Binder variants against an OmpR/PhoB-type domain-containing protein

The target was an OmpR/PhoB-type domain-containing protein from Pseudomonas.

Target sequence: MIVDKKTSTLAFDLPSPVEKNNSLESLMANLQPWSFNKPECLLIGDETTINLTPTECIVLDLLASGTERVVSNEEILVRLNKDPGNYKGLRMCLSRLQAKFKKVTKGDNLFRPVRNRGYCLTQVIHPD

Starting minibinder: MEELLEKIAKIVKENYEEYKNLDYEDDDFDSELSFLFSLDGYQVFAGKEKSQKDVEIYLYKKGDKNPLVKILMNKLIDYYKKLNQ

The predicted pose of the binder on its target:
């Protein structure tokens, strides 16, 4: 609030909902961090913990690590030691993981497809 | 960060109709991310869920897996407009 010196600052500690919504910090407050405990296959948030299957844990590890932000379908299938053409099985796994996250977070996406490239995280994931 | 977001907001505002009207649909998920542009070692993506009217802007630093910023497109533009009044 007080840090935003580019707006009218006449209402310092007394909020105007419109004035407070103009601060850069309020605009960016939607990225809550999650802790990923890889050995226990747990994704740990502020108020809840999500249990991951072994396959889901491997997929999340690949999305959260490595050098490329967007992870291709082929990269995931190779890591899972599966046939590179098994896109249906991959999509089912990804869909289950996403649905699990959406249920806990009331509709947030853990990751999203990137057209013609693969998948990338849309949440902040840190090692536990 | 403010200076970077001002630059991004300017580009987004200049391309508002194009970005608002991109096809964000995906067969298996609510929406996909569409790459918009790169700026100063950052990459900007957009997505829109089927149930929403406003586009979500995602900012990534090159080499990072985690998004740095997630913000609604209209709110980013409104912020920019107020800075330039």

All structures and binding effects here were computed, and only experiments could confirm them.

Predicted affinity following S31E and P67T decreased relative to the starting design, which remained the incumbent. Binder loop residue P67 had rested against target L31, T122 and Q123, whereas threonine made no lasting contact. Binder position 31 still hydrogen-bonded to target R112, now through the backbone. The lost proline packing was a plausible cause, but the changes were not separated.

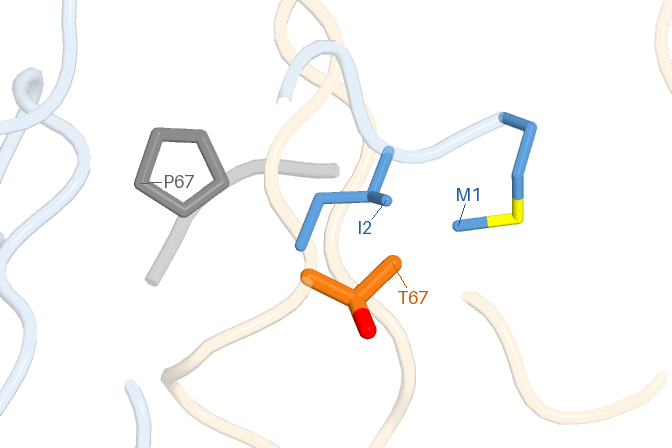
P67T with target M1 and I2, the old binder overlaid on the new pose (old side chain gray, new one orange, target residues blue). In every panel, a dashed line is a polar contact in that particular model; the text follows the consensus of the predictions, so the two can differ.

With D64K in place, the binder roughly matched the incumbent in predicted binding. Aspartate and lysine alike only grazed target R69, which may explain why this loop tolerated a charge reversal. The change was not kept.

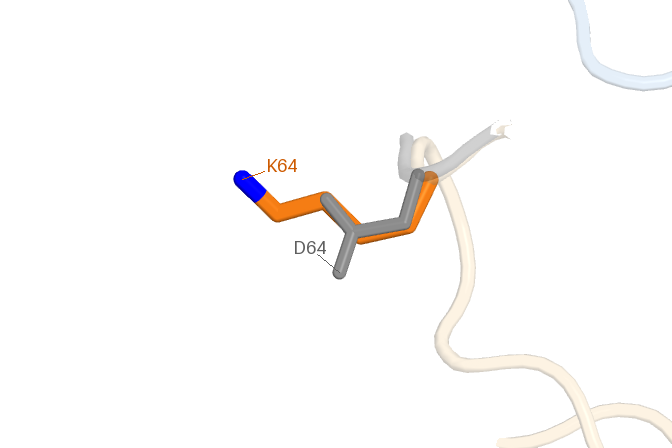
D64K, with no target residue near enough to draw.

The computed effect of S34R with Y58W on binding was favorable, and this variant became the incumbent. On the binder's third strand, W58 lay against target T122 as tyrosine had, offering a broader ring. On the first strand, R34 reached target R115, where serine had made no steady contact. That added packing but brought two positive charges together, and neither change could be credited alone.

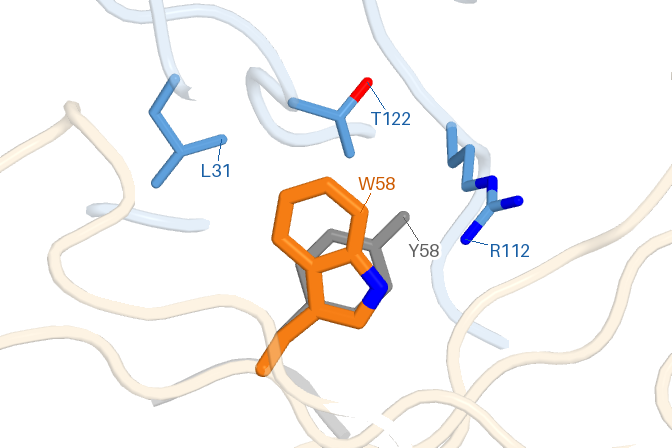
Y58W with target L31, R112 and T122.

All told, the L33F variant was predicted to bind much like the incumbent and was set aside. Leucine, on the first strand, had touched target R112, and phenylalanine also reached V114, C120 and T122. Its backbone hydrogen bond to target P113 survived while the one to R115 disappeared, perhaps cancelling the extra packing.

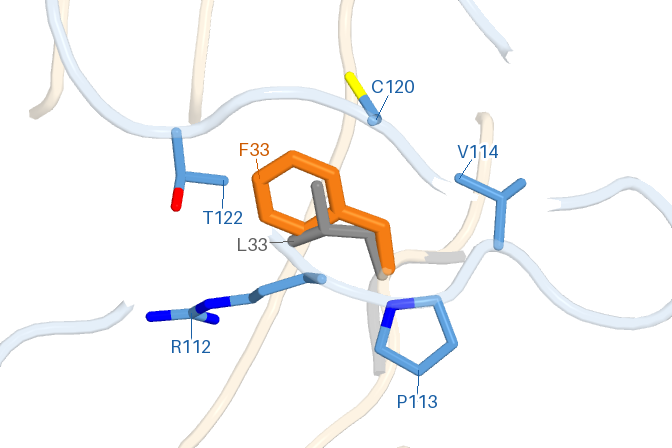
L33F among target R112, P113, V114, C120 and T122.

Modelled affinity increased following D30G and K75S, and both were carried forward. Glycine removed a salt bridge from the binder's loop to target K102, while serine on the second helix kept lysine's contact with target L27. Binder Y80 gained some contact with target L24, but the contacts did not clearly explain the improvement.

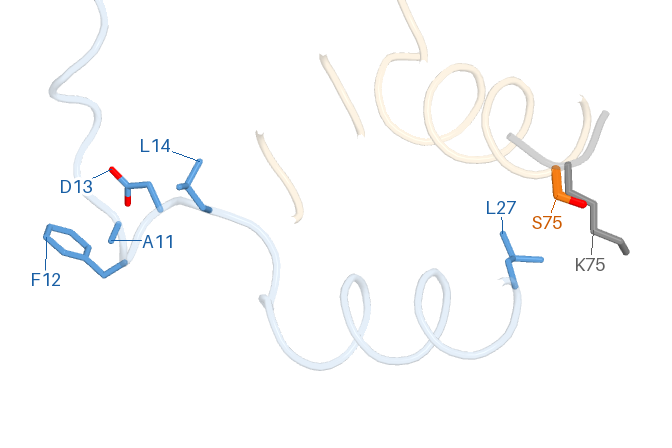
K75S with target A11, F12, D13, L14 and L27.

With F35S and P67S in place, the binder was predicted to underperform the incumbent by a wide margin. It took a different pose, in which first-strand position 35 met target R69 instead of R117. Serine at 67 held none of proline's contacts with target L31, T122, Q123 and V124. Trading two nonpolar side chains for small polar ones probably removed support for the earlier pose.

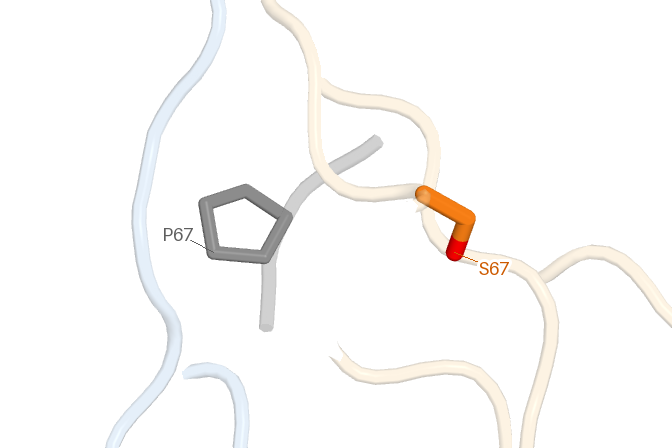
P67S, the old binder overlaid on the new pose, with no target residue near enough to draw.

The predicted effect of W58S with V69F was strongly unfavorable. The pose again changed, with binder position 58 losing target T122 and fourth-strand position 69 losing target M28. Serine may have been too small, phenylalanine too bulky, or both.

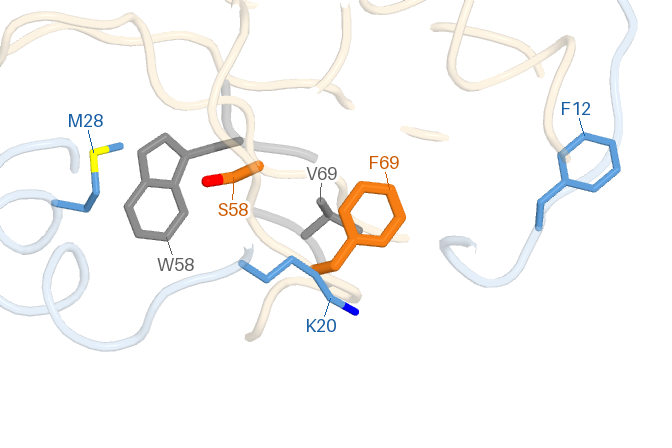
V69F and W58S with target F12, K20 and M28, the old binder overlaid on the new pose.

Overall, the I71V variant was expected to bind about as well as the incumbent, which stayed. Both branched side chains reached from the fourth strand to target helix residue L27, so isoleucine's extra carbon seemed dispensable.

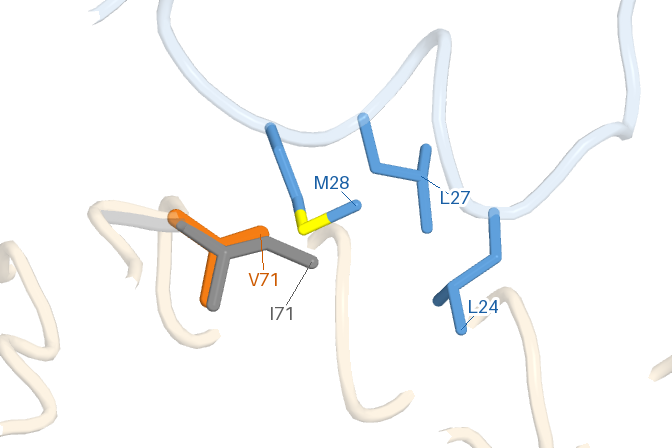
I71V with target L24, L27 and M28.

Computed affinity was about maintained following Y60T and N66D, which were not adopted. Binder Y60, on the third strand, and N66, in the next loop, had hydrogen-bonded to the target backbone at L121 and I125, respectively. Both bonds were lost, but T60 still touched target R69 and D66 formed a salt bridge with it. This charge pairing, with new packing of binder L68 against target L31 and T122, may have compensated.

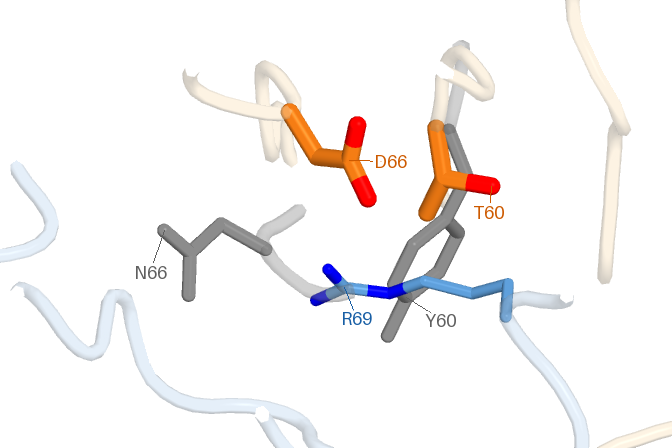
N66D and Y60T with target R69, the old binder overlaid on the new pose.

With Q43L in place, the binder was modelled as level with the incumbent, so glutamine stayed. Leucine on the second strand still leaned against target R69 but could not hydrogen-bond to it, suggesting that glutamine's bond contributed little.

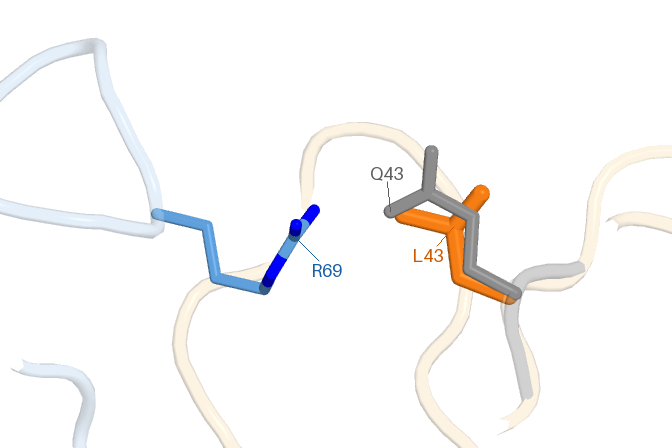
Q43L with target R69, the old binder overlaid on the new pose.

The computed effect of E32V with G47I was severely unfavorable, and the binder could not be placed reliably. Its loop residue E32 had contacted target P113 and formed a salt bridge with R115, which valine could not supply. Second-strand G47 had skimmed target R112, possibly leaving no room for isoleucine. Either change could have been responsible.

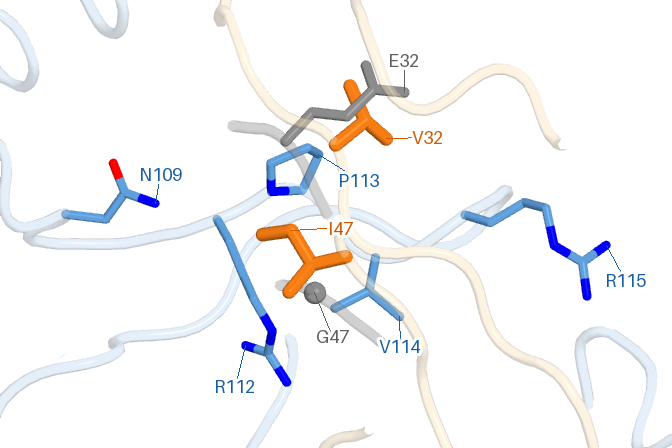
E32V and G47I with target N109, R112, P113, V114 and R115.

The E32F variant was predicted to bind far more weakly than the incumbent. This single change was enough to leave the binding mode uncertain. An aromatic ring apparently could not stand in for a flexible, negatively charged side chain beside target R115.

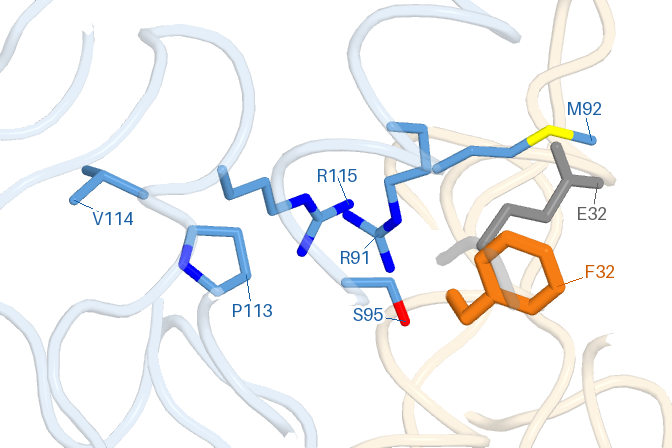
E32F with target R91, M92, S95, P113, V114 and R115.

Predicted affinity increased following F45Y, making this variant the incumbent. The second-strand ring kept its packing against target R69 and V114 and added a hydrogen bond to R69. Tyrosine's hydroxyl likely supplied the gain, which came despite binder F35 losing contact with target R117.

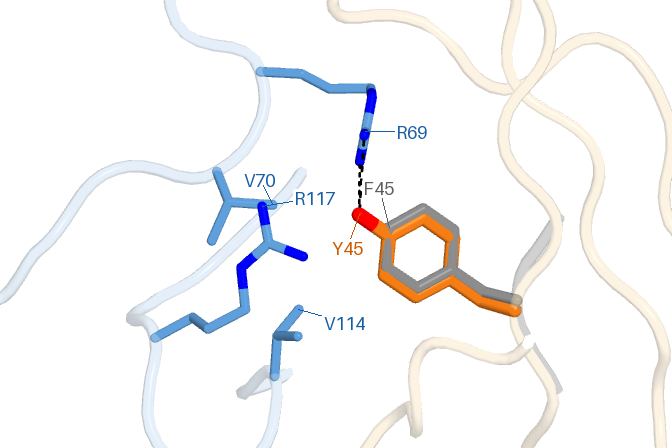
F45Y with target R69, V70, V114 and R117.

With Y45Q in place, the binder fell far below the incumbent in predicted binding, and no dependable pose emerged. Glutamine could also form hydrogen bonds, but it lacked the ring that both phenylalanine and tyrosine had laid against target R69 and V114. That packing therefore seemed to be the main requirement.

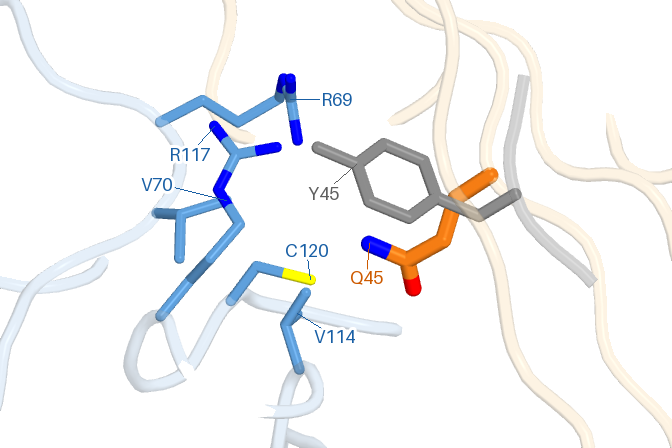
Y45Q with target R69, V70, V114, R117 and C120, the variant overlaid on the earlier pose.

The modelled effect of L5Y was essentially null, and leucine was retained. On the first helix, tyrosine kept the contact with target L24 and extended to M28. Covering more of this nonpolar patch brought no evident benefit.

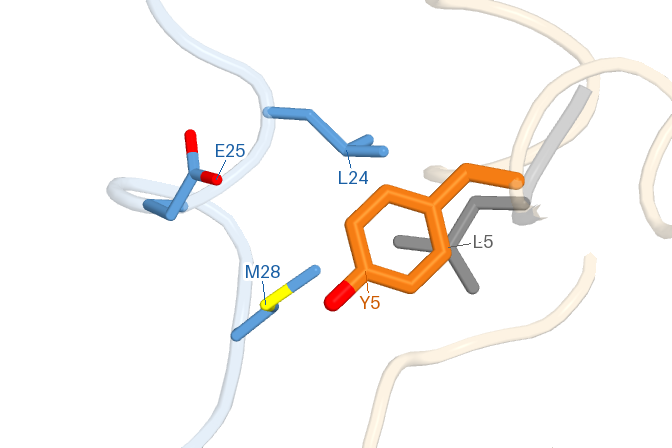
L5Y with target L24, E25 and M28.

All told, the variant with E32Y and W58Q was predicted to bind much more weakly. The pose shifted, leaving Y32 only brushing target N109 and R112, and Q58 grazing R112 instead of resting on T122. The binder lost its salt bridges from positions 23 and 32 to target R115 and from D28 to target R91. This fitted the earlier losses involving both changed positions without apportioning the cost.

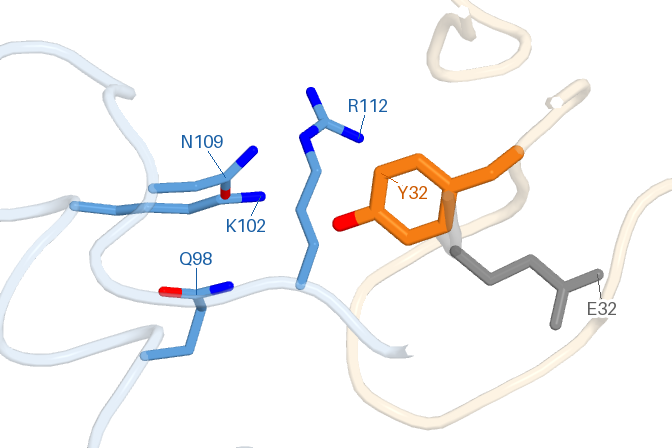
E32Y with target Q98, K102, N109 and R112, the old binder overlaid on the new pose.

Expected affinity stayed near the incumbent's following N66W, which was not kept. Tryptophan preserved the loop's packing against target V124 and I125 and added H126, but gave up the hydrogen bond to the I125 backbone. Binder Y45 also lost its hydrogen bond to target R69, while binder K61 and D64 gained backbone bonds to that residue. The exchanges appeared to balance.

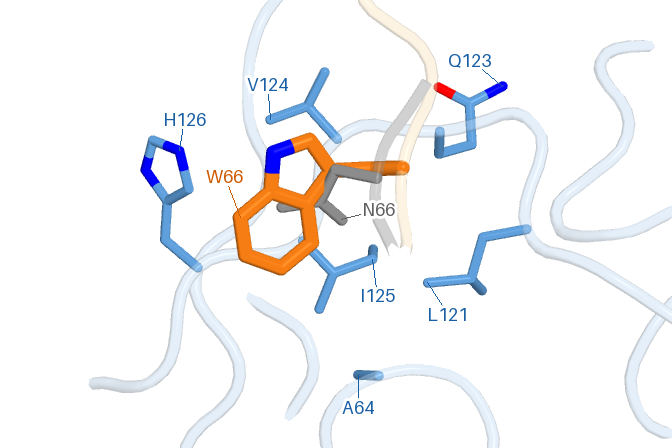
N66W with target A64, L121, Q123, V124, I125 and H126.

With K65V and Y80W in place, the binder approximately matched the incumbent's predicted binding, and neither was adopted. Loop residue K65 had hydrogen-bonded to the target backbone at L62 and E68 and lain along the neighbouring residues, whereas valine touched only target A64 and L121. On the second helix, W80 lost tyrosine's marginal contact with target L24. The contacts did not explain why shedding so much cost so little.

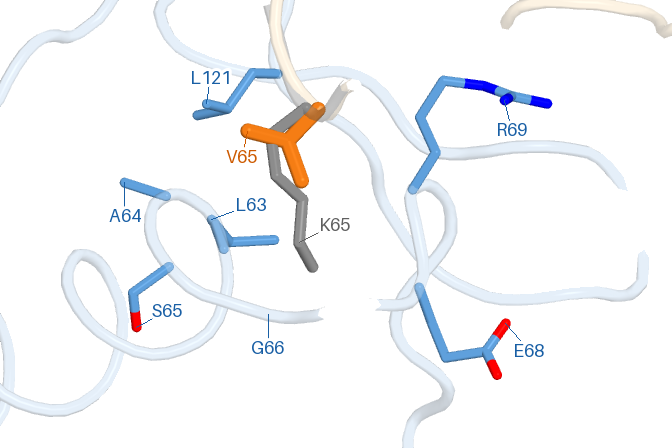
K65V with target L63, A64, S65, G66, E68, R69 and L121.

The best design overall carried D30G, S34R, F45Y, Y58W and K75S. It was predicted to bind far better than the starting design, with a confidently modelled interface.

Final sequence: MEELLEKIAKIVKENYEEYKNLDYEDDDFGSELRFLFSLDGYQVYAGKEKSQKDVEIWLYKKGDKNPLVKILMNSLIDYYKKLNQ

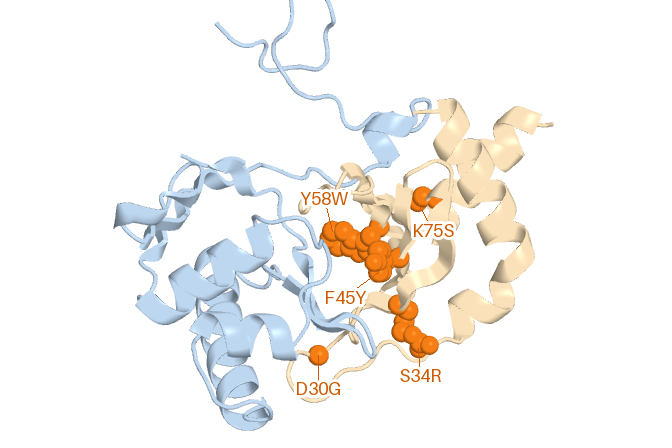
The whole final complex, with the target pale blue, the binder pale orange and the side chains that differ from the start as orange spheres.

The predictions favored an acidic binder loop facing the target's arginines, with D23 and E32 meeting target R115, and D26 and D28 meeting target R91. Alongside them, binder F29 sat against target L94, F111, P113 and Y119, and binder L33 paired with the target backbone. Single changes gave the clearest support to glutamate at binder position 32 and an aromatic ring at 45, preferably tyrosine, against target R69 and V114. Paired changes suggested, less firmly, a large aromatic at 58 against target T122 and proline at 67 against target L31 and T122 to V124.

The predictions argued against hydrophobic or aromatic replacements for binder E32, and against smaller polar side chains at 45 and 58 or serine and threonine at 67. Binder positions 5, 33, 43, 60, 64, 65, 66, 71 and 80 tolerated the changes tried, but larger side chains at 5, 33 and 66 reached more of the target without improving predicted binding.